The target was the methylated-DNA-[protein]-cysteine S-methyltransferase DNA binding domain-containing protein from Actinomycetes.

Target sequence: MADALPPLVEAVLDVVEAIPPGRVMSYGQIGELVGVGPRRVGNVMSTYGALMPWWRVVRADGRLATGHEQRALQHLQSERTALVSGGFRVDMALARHIPA

Starting nanobody, numbered sequentially like the target rather than by an antibody scheme: QVQLVESGGGSVQAGGSLRLSCAASGRTDSINLVAWFRQAPGKERENVAVIMLDSGKAYYAESVKGRFTISRDNAKNTVYLQMNSLKPEDTAVYYCAAIDVAKNLDYGLGGAGYWGQGTQVTVSS

Structure prediction before any mutation:
């Protein structure tokens, strides 16, 4: 029936807010935690992402947020996030955040 | 079926404060969140703050954290934006928007958002 869980927007923003500097999560990882597909997570990020450390949300293969790659890269470099050489990609094996 | 009316805008010197109000009327029972946006001349509209009406949890753009506080009075169907330590770069038209997230499967402001008319805030140096 009705439950006490926060709205999807609140749930996504809370997960993103908790990603530590130097770590990232994929849209799919966030979606699994909050119970929706990665497209819905992307919609939340496109609307409300500016309120959050949005550069820490990446695609499953480590590609940076579409349309904001240079800005995201600057943030990730300042946080010393592990990156794949020569591209706008996070090294997911090293940088993926696994929430407790 | 939801109407939003902003008020409280005006002119203030840098370092000053203003409190904006967003009064909602109509069928407000289904509204899950209220957001404040602003748009300065020549710039894209940007999200400034969001409050979840049920939990009261609030989120802020980095540029306003520590200076702005969003709050709600559910009995009056009103959301406030307290703006302290104002800077010239805060000059913009401020809009409130209300969303029934349960009715918008897109989870954005697109087809389900209600918008106010905007209120001008001008901060002089």
């Amino acid at each position: 029936m009705a439950d006490a869980l926060p709205p999807l927007v609140e749930a996504v923003l809370d997960v993103v807010e908790a990603i530590p500097p130097g770590r990232v999560m994929s849209y799919g990882q966030i979606g699994e935690l909050v119970g929706v597909g990665p497209r819905r997570v992307g919609n939340v990020m496109s609307t409300y992402g500016a309120l959050m450390p949005w550069w820490r949300v990446v695609r499953a293969d480590g590609r940076l947020a579409t349309g904001h790659e240079q800005r995201a890269l600057q943030h990730l470099q300042s946080e010393r996030t592990a990156l794949v050489s020569g591209g706008f990609r996070v090294d997911m094996a090293l940088a993926r955040h696994i929430p407790a | 079926q939801v109407q939003l009316v902003e008020s409280g805008g005006g002119s203030v010197q840098a370092g000053g404060s203003l409190r904006l109000s967003c009064a909602a009327s109509g069928r407000t029972d289904s509204i899950n969140l209220v957001a404040w946006f602003r748009q300065a001349p020549g710039k894209e509209r940007e999200n400034v703050a969001v409050i979840m009406l049920d939990s009261g949890k609030a989120y802020y753009a980095e540029s306003v954290k520590g200076r702005f506080t969003i709050s709600r009075d559910n009995a009056k169907n009103t959301v406030y934006l307290q703006m302290n330590s104002l800077k010239p770069e805060d000059t913009a038209v401020y809009y409130c928007a209300a969303i029934d997230v349960a009715k918008n499967l897109d989870y954005g402001l697109g087809g389900a958002g209600y918008w106010g008319q905007g209120t001008q805030v001008t901060v002089s140096s």

Every structure and every effect on binding described here came from computational prediction, not from measurement.

The first trial made three edits in the binder's CDR3, p.Val101Thr, p.Asp106Leu and p.Tyr107Phe, and was computed to be unfavorable. Val101 had packed against the target's Val9, whereas the more polar threonine lay against Leu5. Position 106 lost its backbone hydrogen bond to the target's Asn43, and position 107 its faint touch on the same residue. The starting design remained the reference.

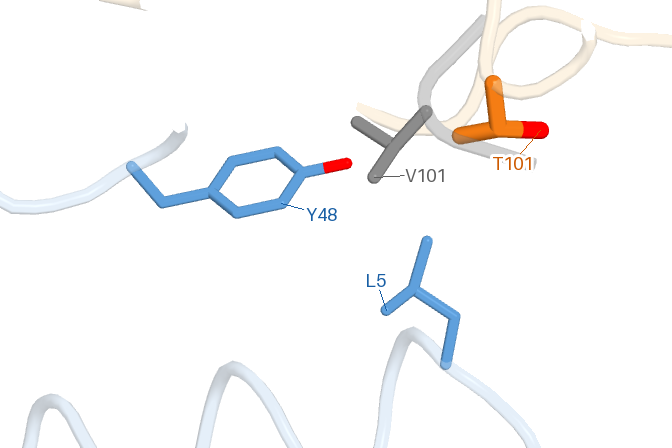
The p.Val101Thr edit near Leu5 and Tyr48, with the old binder overlaid on the new pose, the old side chain gray, the new one orange and target residues blue. The close-ups each come from a single predicted structure, whose polar contacts are dashed; a bond that most other predictions lack is treated as absent in the text.

Trial 2 paired p.Tyr107Asp with p.Leu109His, and the pair was computed to be unfavorable. Leu109 had rested on the target's Thr47, but histidine only grazed Ser46 and Thr47, while Asp107 found no stable partner. New packing appeared elsewhere, yet the binder's Val50 left the target's Tyr48, so the cost may have been spread across the interface.

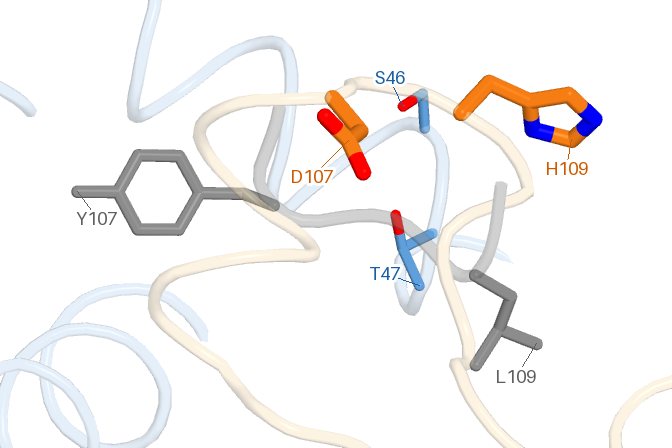
The p.Leu109His and p.Tyr107Asp edits near the target's Ser46 and Thr47, with the old binder overlaid on the new pose.

In trial 3, p.Asn32Asp and p.Tyr107Lys were computed to be favorable, and both entered the reference. In CDR1, Asp32 now packed against the target's Pro6, where asparagine had made no lasting contact. Lys107 had no steady partner. The binder's Val50, Met52 and Tyr59 each gave up some packing, so the contacts did not readily explain the gain.

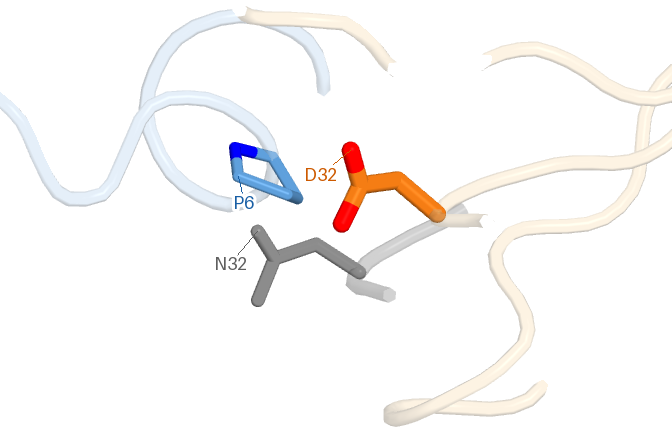
The p.Asn32Asp edit beside the target's Pro6.

For p.Leu33Ile with p.Ala102Pro, trial 4, the computed effect was unfavorable. Isoleucine packed on the target's Tyr48 as leucine had, and proline, like alanine, merely brushed Leu5. Some contacts formed elsewhere, but the binder's Tyr59 lost its hydrogen bond to the backbone of the target's Glu10. Both new residues restrict backbone geometry, which may have shifted the fit.

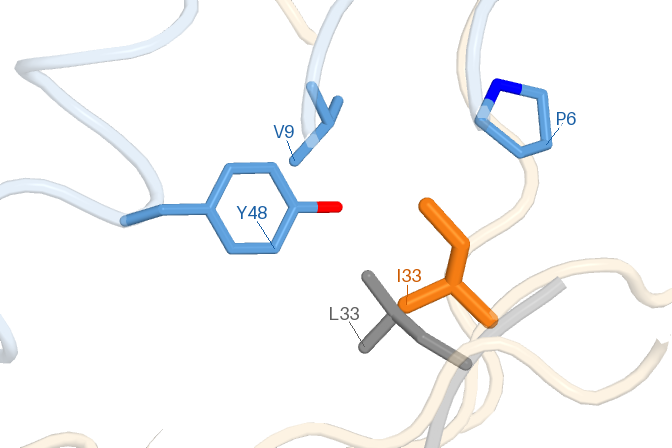
The p.Leu33Ile edit with the target's Pro6, Val9 and Tyr48.

Trial 5 introduced p.Met52Phe and p.Leu105Ser, a combination computed to be favorable. The binder's Met52, in CDR2, had been reaching only the target's Pro6. Phenylalanine covered Pro6, Val9, Glu10 and Leu13, its flat ring plausibly suiting this largely nonpolar helix face. Position 105 traded packing on the target's Leu5, Asn43 and Val44 for a backbone hydrogen bond to Thr47, and the binder's Leu109 bonded to Thr47 too, backbone to backbone. Both edits were carried forward, their contributions unresolved.

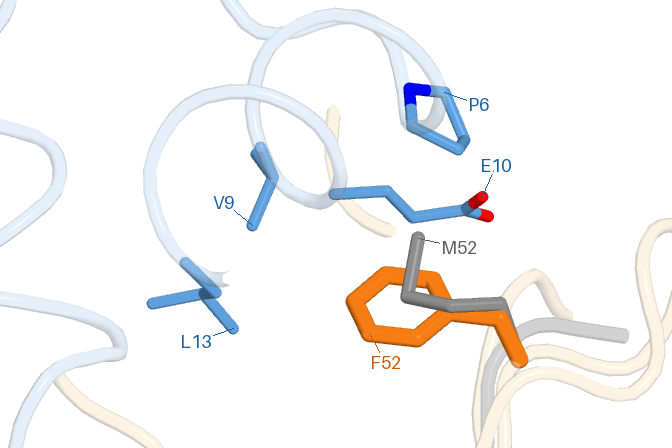
The p.Met52Phe edit with the target's Pro6, Val9, Glu10 and Leu13.

Next came trial 6, p.Val50His and p.Val101Ala, computed to be strongly unfavorable. Val50 had sat against the target's Leu51, and Val101 against Ala4, Pro6 and Tyr48. The variant could not be placed reliably on the target, so its contacts were unknown. A larger, polar ring at one nonpolar site and a shortened side chain at the other were both plausible causes.

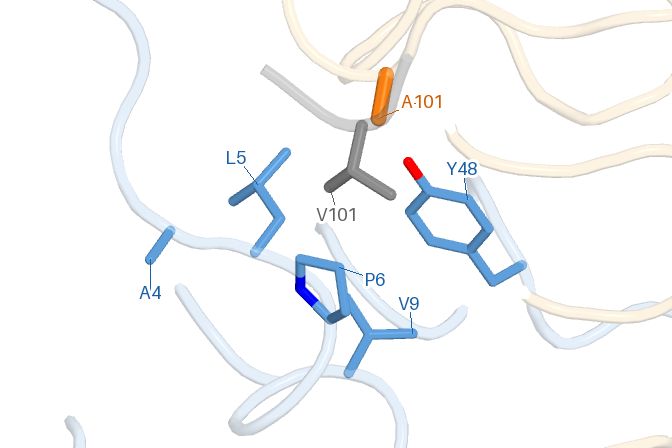
The p.Val101Ala edit with the target's Ala4, Leu5, Pro6, Val9 and Tyr48.

With p.Tyr59Phe and p.Ser105Gly, trial 7 was computed to be about neutral, and the reference stood. Tyr59 had hydrogen-bonded to the target's Asp14 and Glu10 backbone while packing on Leu13, Asp14 and Met52. Phenylalanine lost both bonds but kept that packing and extended it to Glu10 and Glu17. Gly105 only skimmed the target's Thr47 and Tyr48. The ring at 59 therefore seemed to matter more than its hydroxyl.

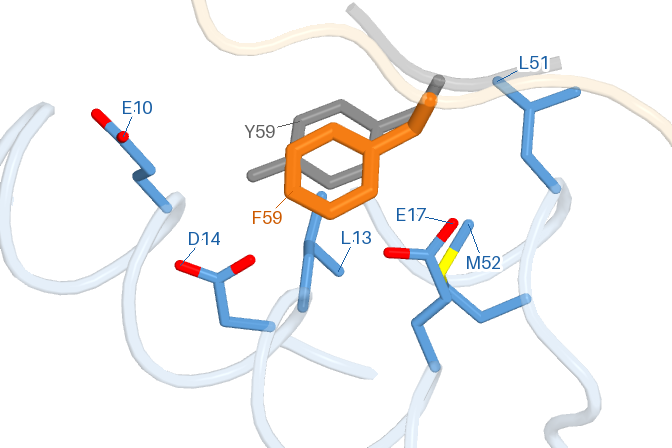
The p.Tyr59Phe edit with the target's Glu10, Leu13, Asp14, Glu17 and Met52.

The edits of trial 8, p.Tyr59Ser and p.Leu109Val, were computed to be highly unfavorable. No dependable binding pose emerged. Serine kept a hydroxyl but was presumably too short to replace the ring against the target's Leu13 and Met52. Valine also shortened a side chain that had packed on the target's Tyr48, so the loss could not be assigned to position 59 alone.

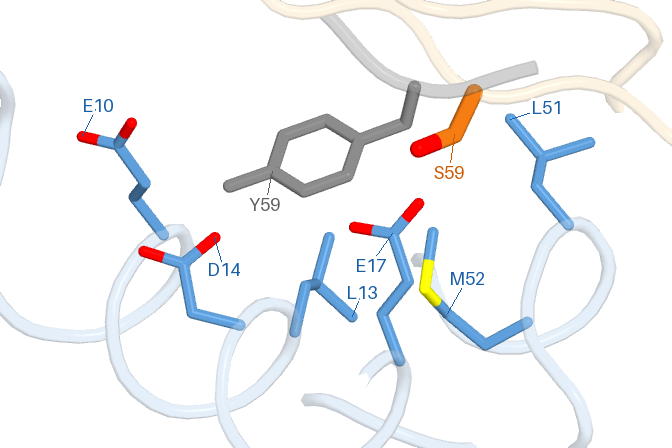
The p.Tyr59Ser edit with the target's Glu10, Leu13, Asp14 and Met52.

Trial 9 combined p.Val101Leu and p.Asn104Trp and came out unfavorable in the computation. Asn104 had hardly met the target, whereas tryptophan packed on Asn43, Val44 and Thr47 and hydrogen-bonded to Thr47. However, Leu101 touched the target's Leu5 and Pro6 without valine's hold on Tyr48, and the binder's Tyr59 and Ser105 each lost a hydrogen bond. The added bulk may have displaced contacts worth more than those it made.

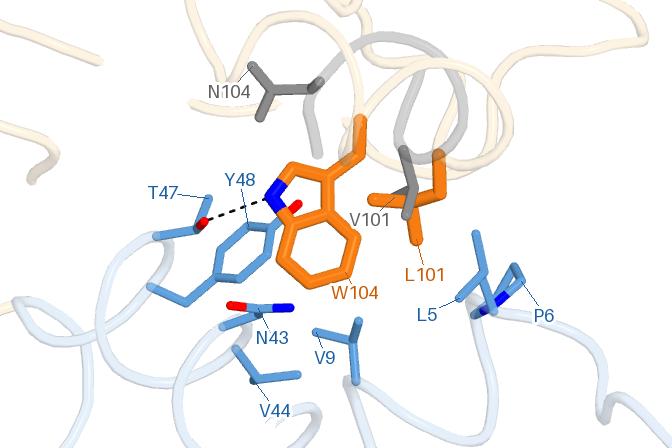
The p.Val101Leu and p.Asn104Trp edits with the target's Leu5, Pro6, Asn43, Val44, Thr47 and Tyr48.

In trial 10, p.Leu33Phe and p.Phe52Trp had a computed effect that was strongly unfavorable. Leu33 had met the target's Tyr48, and Phe52 the helix from Pro6 to Leu13. With both enlarged, the complex could no longer be modelled with confidence. Crowding was a reasonable guess, though either ring could have caused it.

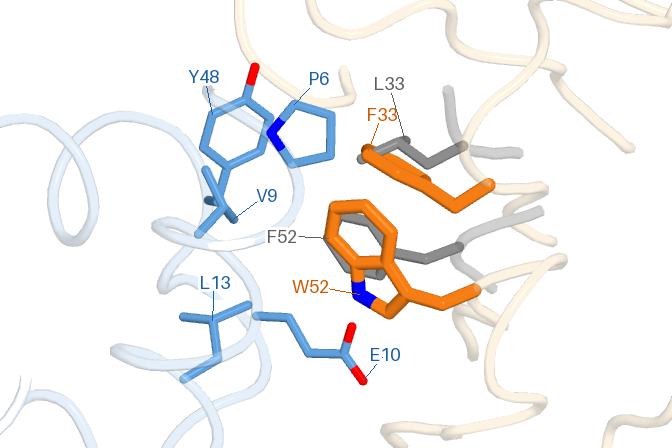
The p.Phe52Trp and p.Leu33Phe edits with the target's Pro6, Val9, Glu10, Leu13 and Tyr48.

Trial 11, p.Tyr59Pro with p.Asp106Tyr, was computed to be very unfavorable. The prediction did not settle on a trustworthy arrangement. Asp106 had only brushed the target's Thr47, so it had little contact to lose. Proline at 59 was the likelier cause, since it removed the aromatic ring and both hydrogen bonds and could also have distorted the binder's strand.

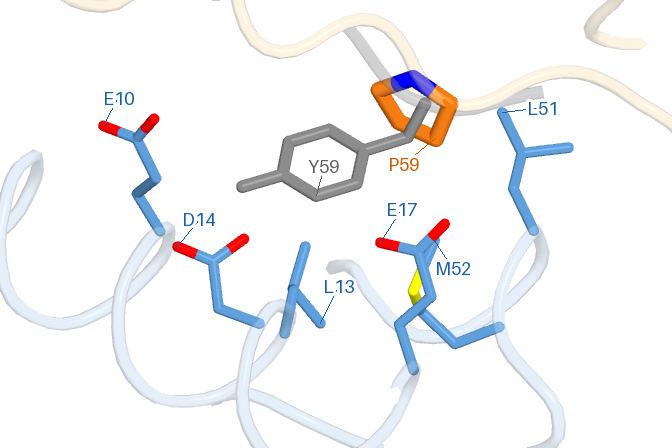
The p.Tyr59Pro edit with the target's Glu10, Leu13, Asp14 and Met52.

Together, p.Asp32Asn, p.Asn104Ala and p.Ser105Leu were computed to be unfavorable in trial 12. Asn32 still packed on the target's Pro6, and Ala104 made only glancing contact. Leu105 reached the target's Leu5, Val9 and Arg40 and formed a backbone hydrogen bond to Asn43, while the binder's Asp106 gained a salt bridge to Arg40. Against that, the binder's Val101 and Leu109 both left the target's Tyr48, perhaps outweighing the new contacts.

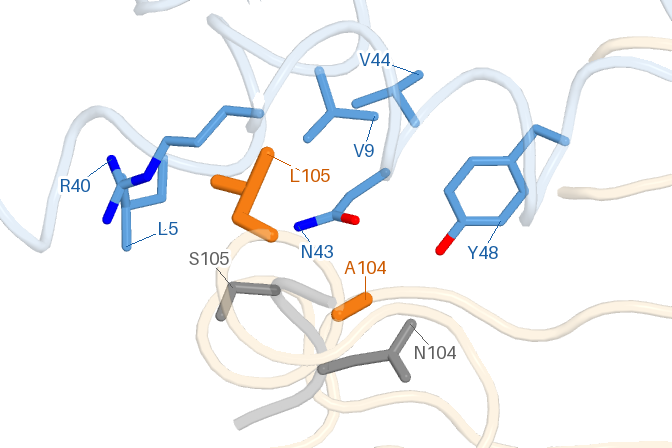
The p.Ser105Leu and p.Asn104Ala edits near the target's Leu5, Val9, Arg40, Asn43 and Tyr48, with the old binder overlaid on the new pose.

For trial 13, p.Lys107Tyr and p.Leu109Gly, the computed result was essentially no change, and neither edit was kept. Tyrosine grazed the target's Thr47 just as lysine had. Glycine gave up Leu109's backbone bond to Thr47 and its packing on Tyr48 with no evident net cost, suggesting that this end of CDR3 contributed little.

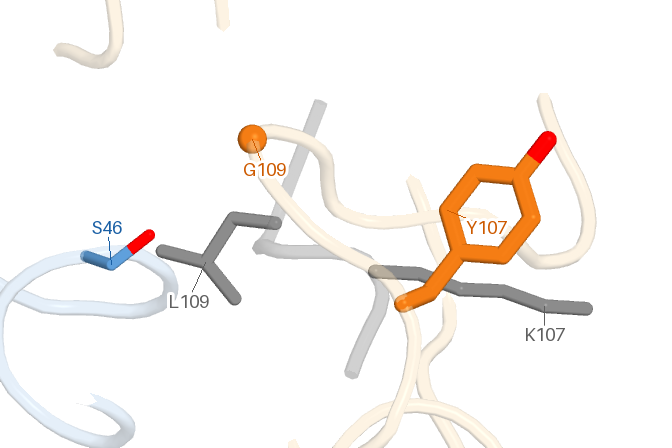
The p.Leu109Gly and p.Lys107Tyr edits near the target's Ser46, with the old binder overlaid on the new pose.

Trial 14 brought together p.Phe52Leu, p.Asp106Thr and p.Gly108Ser, and was computed to be strongly unfavorable. No credible pose was found. Positions 106 and 108 had only skirted the target's Thr47, which directed suspicion toward position 52. Leucine remained hydrophobic there, but perhaps could not span the target's Pro6 to Leu13 as the ring had.

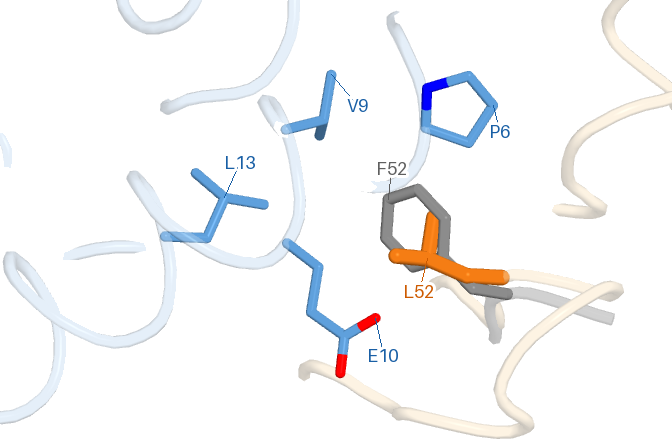
The p.Phe52Leu edit with the target's Pro6, Val9, Glu10 and Leu13.

In trial 15, p.Tyr59His and p.Gly108Ser were computed to be highly unfavorable. Histidine packed on the target's Leu13, Leu51 and Met52 and hydrogen-bonded to Glu17, but lost tyrosine's contacts with Glu10 and Asp14. Ser108, like glycine, scarcely reached the target's Thr47. The binder's Phe52 also slipped off Pro6, and Ser105 lost its bond to Thr47. A smaller, more polar ring may have seated the binder poorly, although a backbone effect of losing Gly108 remained possible.

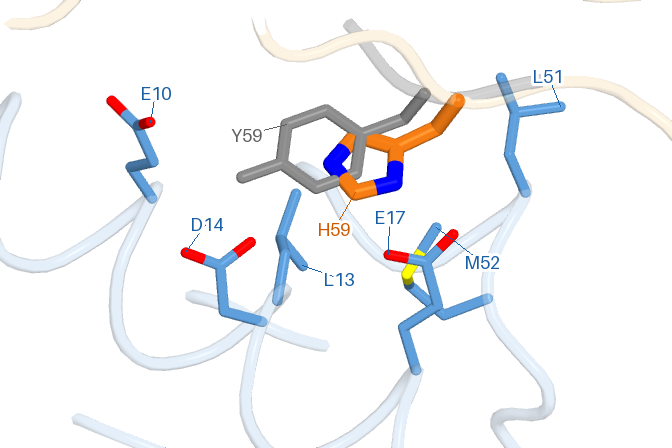
The p.Tyr59His edit with the target's Glu10, Leu13, Asp14, Glu17, Leu51 and Met52.

Trial 16 made p.Asn104Ala, p.Ser105Leu and p.Asp106Glu, which were computed to be favorable and became part of the reference. Ala104 packed on the target's Tyr48, which asparagine had only brushed. Leu105 replaced serine's bond to Thr47 with a backbone hydrogen bond to Asn43 and packed against Leu5, Asn43, Val44 and Tyr48, a mostly nonpolar patch. Glu106 made no persistent contact. Trial 12 had shared the first two edits, so the different outcome pointed to keeping Asp32, adding Glu106, or both.

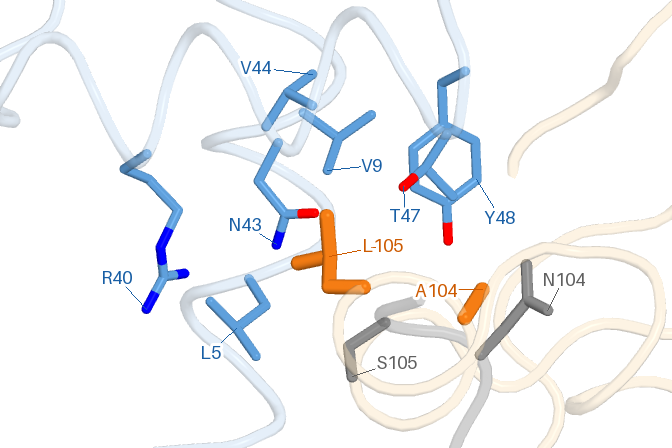
The p.Ser105Leu and p.Asn104Ala edits with the target's Leu5, Asn43, Val44, Thr47 and Tyr48.

The combination in trial 17, p.Phe52Tyr, p.Val101Arg and p.Leu105Pro, was computed to be strongly unfavorable. Tyr52 kept the target's Pro6, Val9 and Glu10 but lost Leu13. Val101 had packed on the target's Leu5, Pro6 and Tyr48 and bonded to Tyr48 through its backbone, whereas the long, charged arginine merely grazed Leu5. Pro105 lost all of leucine's contacts and only skimmed Thr47. Much of the nonpolar interface thus came apart at once, which probably explained the size of the drop.

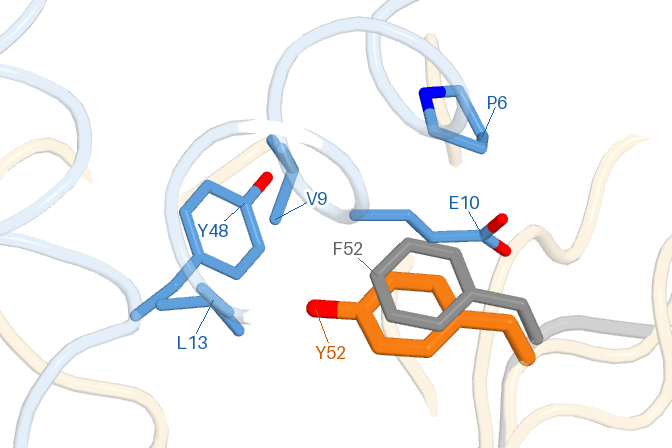
The p.Phe52Tyr edit with the target's Pro6, Val9, Glu10, Leu13 and Tyr48.

The best design overall was the one from trial 16, carrying p.Asn32Asp, p.Met52Phe, p.Asn104Ala, p.Asp106Glu and p.Tyr107Lys, with position 105 back at its original leucine. Its interface was modelled with confidence, and its predicted binding was far more favorable than the starting design's.

Its sequence was: QVQLVESGGGSVQAGGSLRLSCAASGRTDSIDLVAWFRQAPGKERENVAVIFLDSGKAYYAESVKGRFTISRDNAKNTVYLQMNSLKPEDTAVYYCAAIDVAKALEKGLGGAGYWGQGTQVTVSS

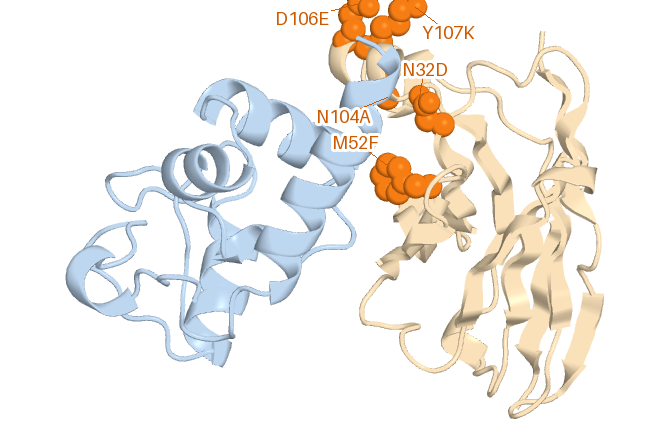
The whole final complex, with the target pale blue, the binder pale orange and the side chains that differ from the start as orange spheres.

So what did this target want from a binder? The predictions favored two aromatic rings against its first helix: phenylalanine at binder position 52, covering Pro6, Val9, Glu10 and Leu13, and tyrosine or phenylalanine at 59, over Leu13 and the target's nearby Met52. Along that helix's acidic edge, the binder's Ser55 hydrogen-bonded to Glu10, and Lys57 and Lys65 formed salt bridges with Asp14 and Glu17, though none of the three was varied.

Around the target's Leu5, Pro6, Val44 and Tyr48, the predictions favored small to medium aliphatic side chains: Leu33, Val101, Ala104 and Leu105, the last two in the company of Asp32 and Glu106. The binder's Val50 covered the target's Leu51, while positions 107 and 109 appeared less critical.

The predictions disfavored designs with leucine, tyrosine or tryptophan at 52, serine, proline or histidine at 59, histidine at 50, extra bulk at 33 or 104, or any of the replacements tried for Val101. Because edits always came in groups, these were inferences from recurring patterns and contacts, but they pointed toward preserving a close nonpolar fit ahead of adding hydrogen bonds or salt bridges.